# Mutating a minibinder against a Paenimyroides DUF5004 protein

The target was a DUF5004 domain-containing protein from Paenimyroides. Its binding site combined a helical surface rich in aromatic residues and methionines with a nearby strand and several largely polar loops.

Target sequence: MKKLITLIFLTLICNAVNAQEINMVGQWKVKEIISPKAVENDNIRNMMNGLSESTFHLEQDNSIKITSLNPTEGFRYFTMMANDAIWNFKDNKLTLADKKSKRLIMKVSVSIKDGKTIFTFDETNLVVEVAKTE

Starting minibinder, 68 residues: SHESAGEFFFRVMNEAKKISPKTAKEVMKIIEKFVKEHGVSNIASLPDEDYEKFKKLVEEFIEKAKKQ

Here is the predicted structure of the unmutated complex.
Amino acid sequence: MKKLITLIFLTLICNAVNAQEINMVGQWKVKEIISPKAVENDNIRNMMNGLSESTFHLEQDNSIKITSLNPTEGFRYFTMMANDAIWNFKDNKLTLADKKSKRLIMKVSVSIKDGKTIFTFDETNLVVEVAKTE
Amino acid sequence: SHESAGEFFFRVMNEAKKISPKTAKEVMKIIEKFVKEHGVSNIASLPDEDYEKFKKLVEEFIEKAKKQ
Repeated sequence: MKKLITLIFLTLICNAVNAQEINMVGQWKVKEIISPKAVENDNIRNMMNGLSESTFHLEQDNSIKITSLNPTEGFRYFTMMANDAIWNFKDNKLTLADKKSKRLIMKVSVSIKDGKTIFTFDETNLVVEVAKTE
Repeated sequence: SHESAGEFFFRVMNEAKKISPKTAKEVMKIIEKFVKEHGVSNIASLPDEDYEKFKKLVEEFIEKAKKQ
């Protein structure tokens, strides 16, 4: 009994010390666009205006929807492929692939910096702070 | 390395817009035609052969537009 209880405690301690994978299921609101801060391309700036008011809805069935309170034309282009995408999360990388073709659409690196969750979009070098909403 | 559908889309839209807003609109018309013809909602959903044909068509259109 003592050896079994000791092993259970060590197992629990090890699990508590190990970094837990982020539970990605839920709604992730964009709080701030960290980078880029100044954009001369009007189309990219237009997209970013929509993204700054957006929420990423990651569902248990691996479907995704990206919504915005300000759905600019550039934002609609940014999200056009996401409507038919499935998400997967592994090794701090969120990937979006097309449901039918399985073709890779987008890769997002997820990190925690100073207690804030950061999405880094590999394809566009866009970096945003997000927060899981209640 | 291998270009994703998102990377391709952003690259060609940026290239087309640099030429003119009209060129970017024409690229969107090509996209709309392909998705309609194949009964899909976006270019990422195209079968592999049709996706490759689509990419080649858009790149050729942009190259032709650069020469004008």

At the start, the binder's first helix lay against target Y77, F78 and M81, and its beginning made backbone hydrogen bonds with target L104 and I105. A binder loop and the third helix reached target D84, D98 and R103.

Every structure here was predicted, and every verdict on binding was computed from those structures rather than measured. Each mutant was made from the running best and compared with it.

## K18D/N42H

The K18D/N42H mutant's predicted binding outperformed the starting design. In the binder's loop, N42 had touched target M81 and hydrogen-bonded to D84. Histidine kept both interactions and also packed against target Y77, M80 and D84, as suits a ring that is both flat and polar. In helix 1, K18 had lacked a steady partner, whereas aspartate hydrogen-bonded to target N41. Either mutation could explain the gain, and both were carried forward.

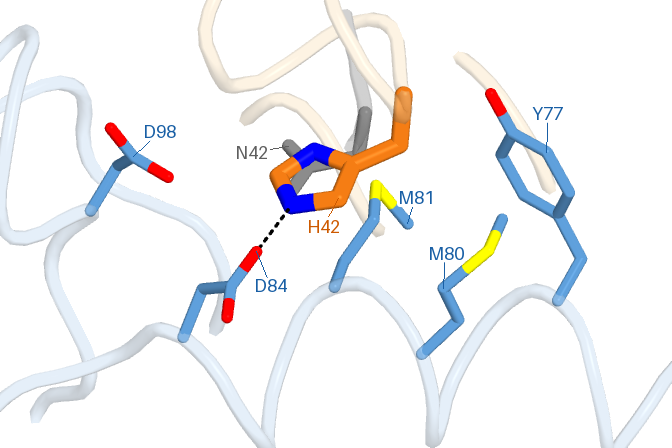
Binder N42H, with the old side chain in gray, the new one in orange, and target Y77, M80, M81 and D84 in blue. In every panel, a dashed line is a polar contact in that particular model; a bond that most other predictions lack is treated as absent in the text.

## F9Q/P47K

Modeled next was F9Q/P47K, which appeared to impair binding severely. F9, in helix 1, had rested against target Y77. Glutamine met target M81 instead, and binder I31 and H42 also lost their contacts with Y77. Loop position 47 only grazed target R103 with either residue. A polar amide probably suited this greasy patch poorly, though removing proline may also have loosened the loop. Neither mutation was kept.

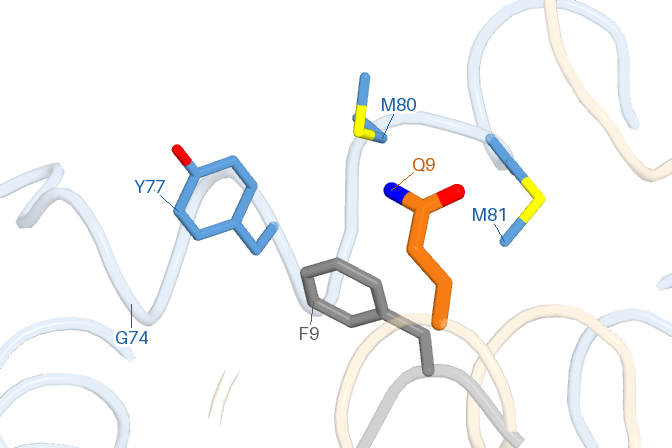
Binder F9Q beside target G74, Y77, M80 and M81.

## F9M/Y51V

The F9M/Y51V mutant bound far worse, according to the prediction, and was dropped. It removed two aromatic rings: F9 against target Y77, and Y51, in helix 3, against target R103. The binder could no longer be placed reliably, so there were no new contacts to interpret, and the blame could not be divided.

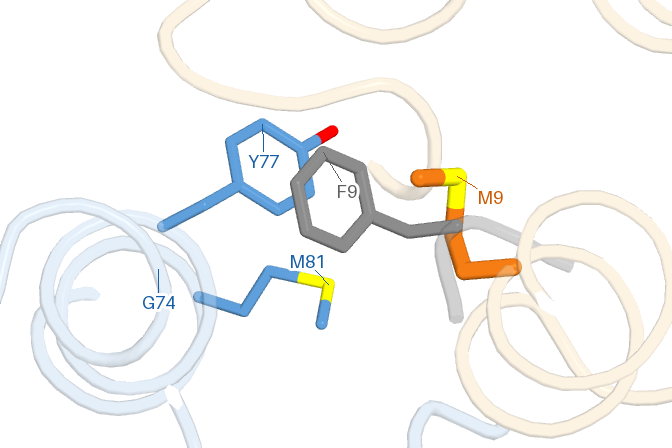
Binder F9M with target G74, Y77 and M81.

## K17L/Y51D

Predicted binding for K17L/Y51D fell far below the running best. K17, in helix 1, had leaned on target N43, and Y51 on target R103. The mutant had no trustworthy bound arrangement and was discarded. Aspartate might seem a natural partner for arginine, but it lacks the broad face that tyrosine offers, which may have mattered more than charge.

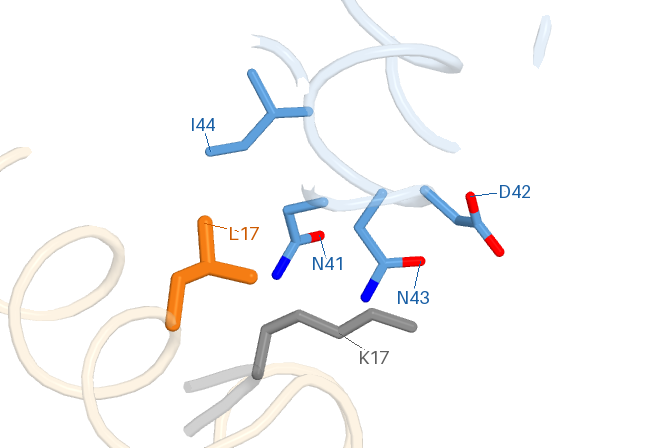
Binder K17L near target N41, D42, N43 and I44.

## G6V/A44M

In the model, G6V/A44M appeared to weaken binding greatly. Valine, early in helix 1, kept glycine's backbone hydrogen bond to target I105 and added packing against F78, I105, M106 and E123. Methionine at loop position 44 retained alanine's partners, including target M81, D98 and I105. Elsewhere, contacts were reshuffled, with binder A5 losing target R103 and binder H42 losing target Y77. The extra bulk may have disturbed a close fit, although the contacts alone did not explain so large a drop. The pair was rejected.

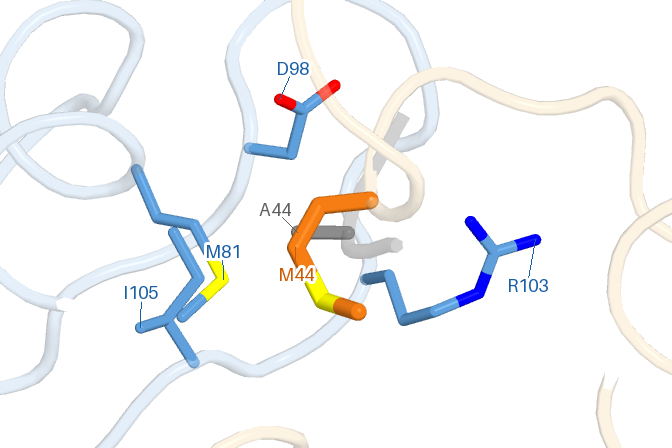
Binder A44M among target M81, D98, R103 and I105.

## S4E/A5W

The S4E/A5W mutant was expected to bind far worse. At the entrance to helix 1, S4 and A5 had hydrogen-bonded to the target backbone at I105 and L104, respectively. After mutation, the prediction gave no dependable placement. Backbone bonds require a close approach, which the larger side chains may have prevented. The running best stayed unchanged.

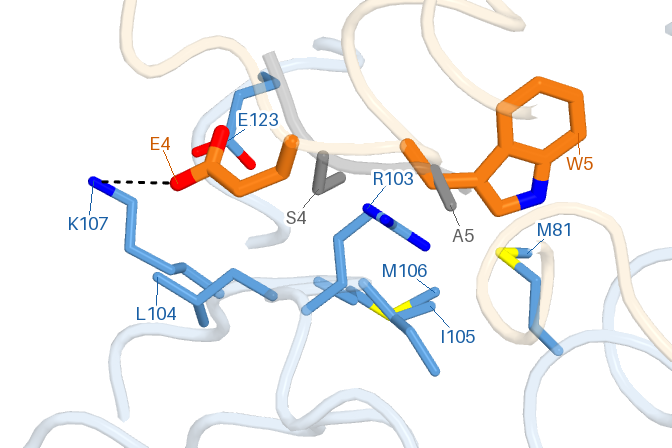
Binder S4E/A5W alongside target R103, L104, I105 and E123.

## E7L/M13L

The E7L/M13L mutant's computed binding surpassed the running best. Both positions lay in helix 1. E7 had formed a salt bridge with target K107, but it also sat close to the like charge of target E123. Leucine gave up the bridge and packed against target E123 and T124, plausibly relieving repulsion.

Position 13 remained peripheral, exchanging a faint contact with target N43 for faint ones with N46 and G74. Meanwhile, binder F9 gained target M81, and binder F10 gained target N46 and G74. The two mutations' effects could not be separated, and both joined K18D/N42H in the running best.

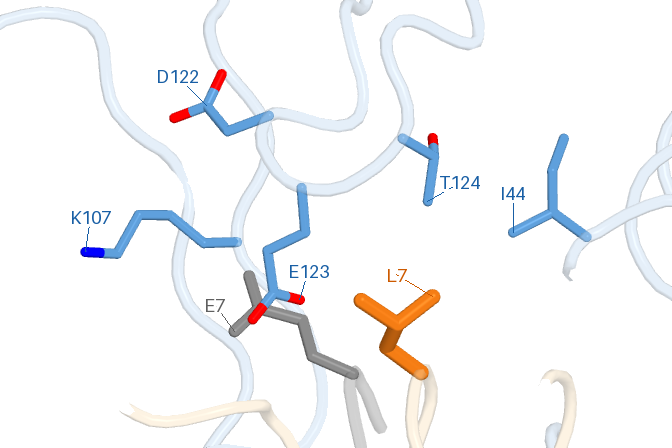
Binder E7L near target K107, E123 and T124.

## A5M/D48Y

When A5M/D48Y was modeled, it appeared to impair binding. Methionine in helix 1 preserved alanine's contacts and reached further, to target M81 and I105. In helix 3, however, D48's salt bridge with target R103 gave way to a glancing touch from tyrosine, and binder S4 also stopped packing against target I105. The added hydrophobic contact may not have repaid those losses. Both mutations were left behind.

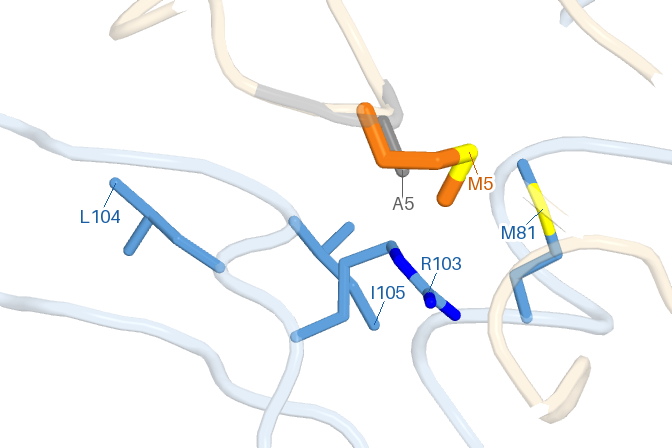
Binder A5M with target M81, R103, L104 and I105.

## R11E/A44P

The R11E/A44P mutant bound worse in the prediction and was set aside. R11, in helix 1, had lain against target N43, while glutamate found no lasting partner. Proline kept all of alanine's contacts at loop position 44. Binder E3 picked up interactions, including a salt bridge with target K107, but binder F9 lost target G74 and Y77. Gains at the binder's tip perhaps could not offset poorer aromatic packing.

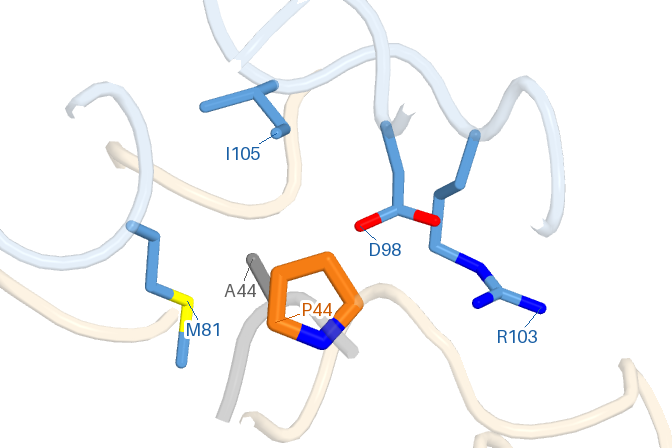
Binder A44P beside target M81, D98, R103 and I105.

## S41E/H42Y

In predicted binding, S41E/H42Y underperformed the running best by a wide margin. S41 had only brushed the target, and glutamate made no consistent contact. Next to it in the loop, tyrosine packed against target N83 and D84, abandoning histidine's contacts with Y77, M80 and M81 and its hydrogen bond to D84. The whole binder shifted. The larger ring may not have fitted, and a new negative charge near target D84 could have added to the trouble. Neither was retained.

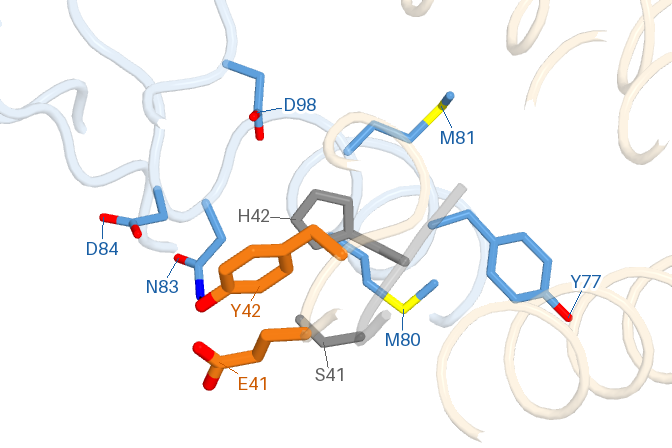
Binder S41E/H42Y with target Y77, M80, M81, N83 and D84.

## F9L/L13M

Modeling F9L/L13M suggested weaker binding. By now, F9 spanned target G74, Y77 and M81, whereas leucine settled on M80 and M81. The restored methionine at position 13 reached target Y77, but binder F10 lost target N46 and G74. Hydrophobicity alone seemed insufficient at position 9, though the reversal at 13 could also have contributed. The running best stood.

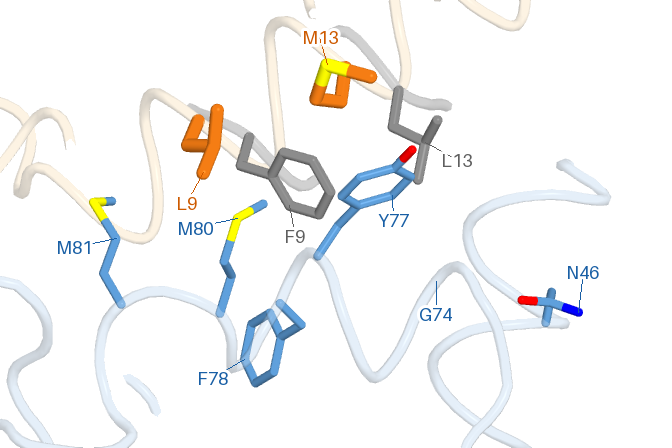
Binder F9L/L13M near target N46, G74, Y77, M80 and M81.

## F9L/R11K

The F9L/R11K mutant was predicted to bind worse and was not kept. Leucine again moved to target M80 and M81, and binder F10 again lost target N46 and G74. Lysine preserved the charge at position 11 but not the contact with target N43. Seeing the same rearrangement with a different accompanying mutation strengthened the case for phenylalanine at position 9, without isolating it.

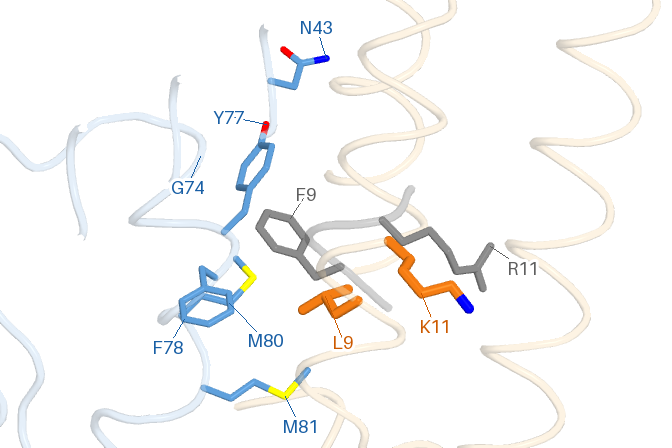
Binder F9L/R11K with target N43, G74, Y77, M80 and M81.

## R11S/Y51K

Computed binding for R11S/Y51K trailed far behind the running best. The original residues had packed against target N43 and R103, respectively, and without them the binder's position was uncertain. Serine has little reach, while lysine would bring a positive charge toward target R103 as well as removing the ring. The mutant was discarded.

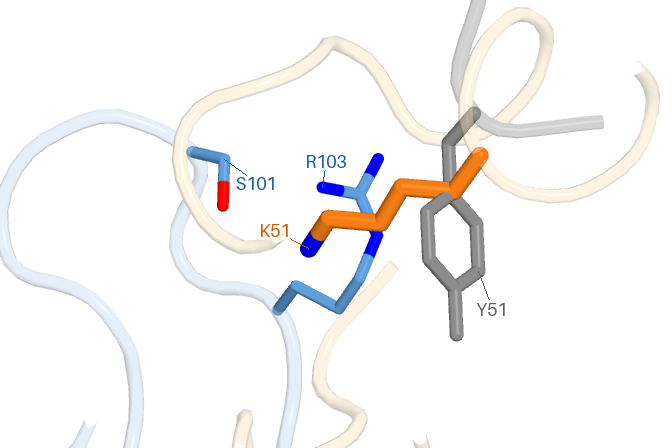
Binder Y51K, laid onto the earlier design's pose, beside target S101 and R103.

## L13S/Y51D

The modeled pair L13S/Y51D appeared to damage binding badly and was dropped. L13 had only skimmed target N46 and G74, while Y51 had rested on target R103. No reliable complex emerged, just as with every other replacement of Y51. That pattern pointed to the tyrosine, whether through its target contact or through support of the binder's fold, although it was never mutated alone.

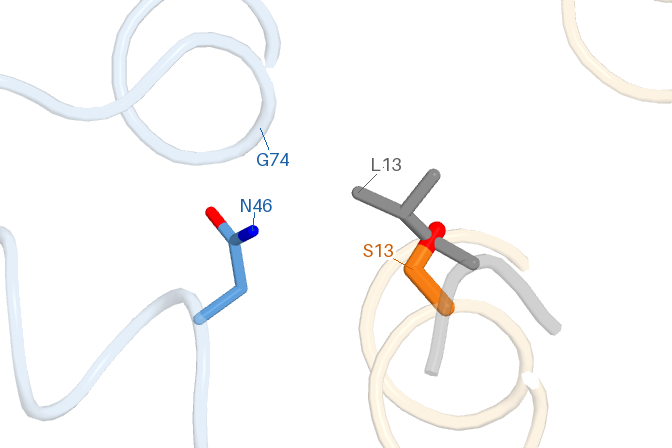
Binder L13S, overlaid on the earlier design's pose, near target N46 and G74.

## F10M/N14D

The F10M/N14D mutant was expected to bind less well. F10, in helix 1, had nestled among target N46, M47, G74, F75 and F78, but methionine reached only I44 and M47. One turn along, N14 had hydrogen-bonded to the target backbone at D42 and N43. Aspartate, which lacks asparagine's side-chain hydrogen-bond donor, turned to target N41. Losing either the ring's breadth or the backbone bonds could explain the result, and neither mutation was carried forward.

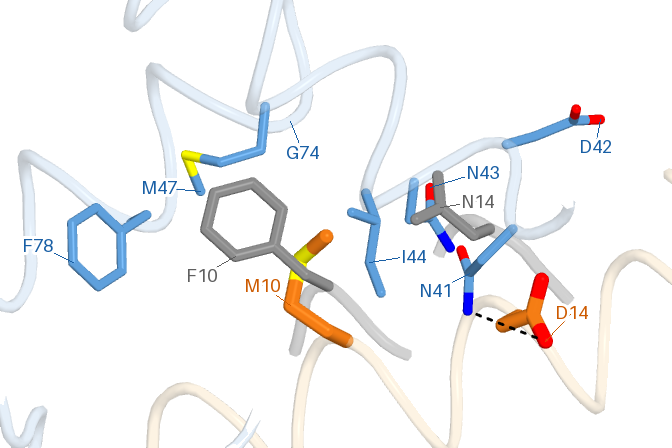
Binder F10M/N14D among target N41, D42, N43, I44, M47 and F78.

## F9D/K17S

The F9D/K17S mutant's predicted binding fell well short of the running best, a large loss. Aspartate held none of F9's contacts with target G74, Y77 and M81. The binder shifted, and its L7 and F10 lost some packing too. Position 17 was marginal before and after, so the likelier cause was a charge facing a hydrophobic patch. The pair was rejected.

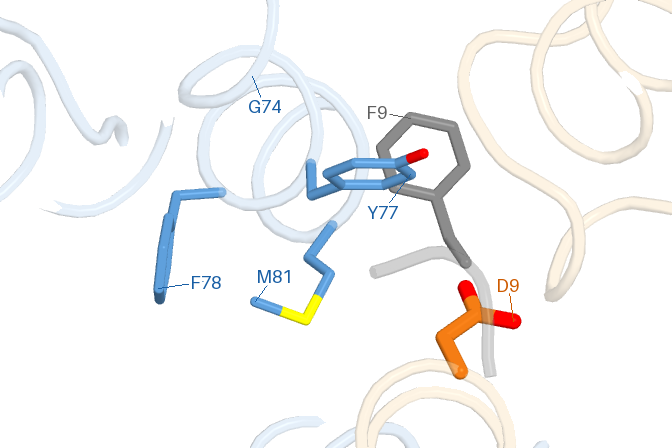
Binder F9D with target G74, Y77, F78 and M81.

## K18D/N42H/E7L/M13L and what this target wanted

The best design overall carried K18D/N42H/E7L/M13L. Its predicted binding was far better than the starting design's, and its interface was modeled with confidence.

Final sequence: SHESAGLFFFRVLNEAKDISPKTAKEVMKIIEKFVKEHGVSHIASLPDEDYEKFKKLVEEFIEKAKKQ

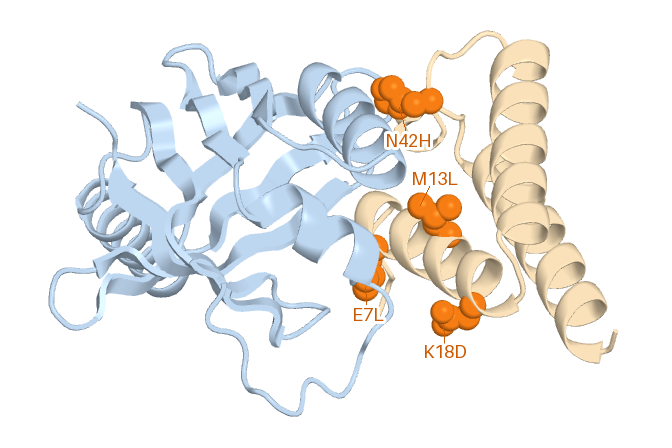
The whole final complex, with the target in pale blue, the binder in pale orange, and the side chains changed by K18D/N42H/E7L/M13L as orange spheres.

Because mutations came in pairs, preferences at single positions remained inferences. The predictions favored phenylalanines at binder positions 9 and 10, covering the target's helical patch around M47, G74, Y77, F78 and M81. They favored small residues at binder positions 4 to 6, close to the backbone of target L104 and I105, and an uncharged leucine at 7 beside target E123. Further along, binder R11 and N14 engaged the target loop around N43, and binder D18 ended up paired with target R45.

In the binder's loop, the models preferred histidine at 42, which combined packing with a hydrogen bond to target D84, and a compact alanine at 44. In helix 3, they favored D48 and Y51, offering target R103 both an opposite charge and an aromatic face.

The predictions argued against replacing binder Y51, putting polar or charged groups at position 9, swapping either interface phenylalanine for a non-aromatic side chain, and adding bulk where the two backbones met.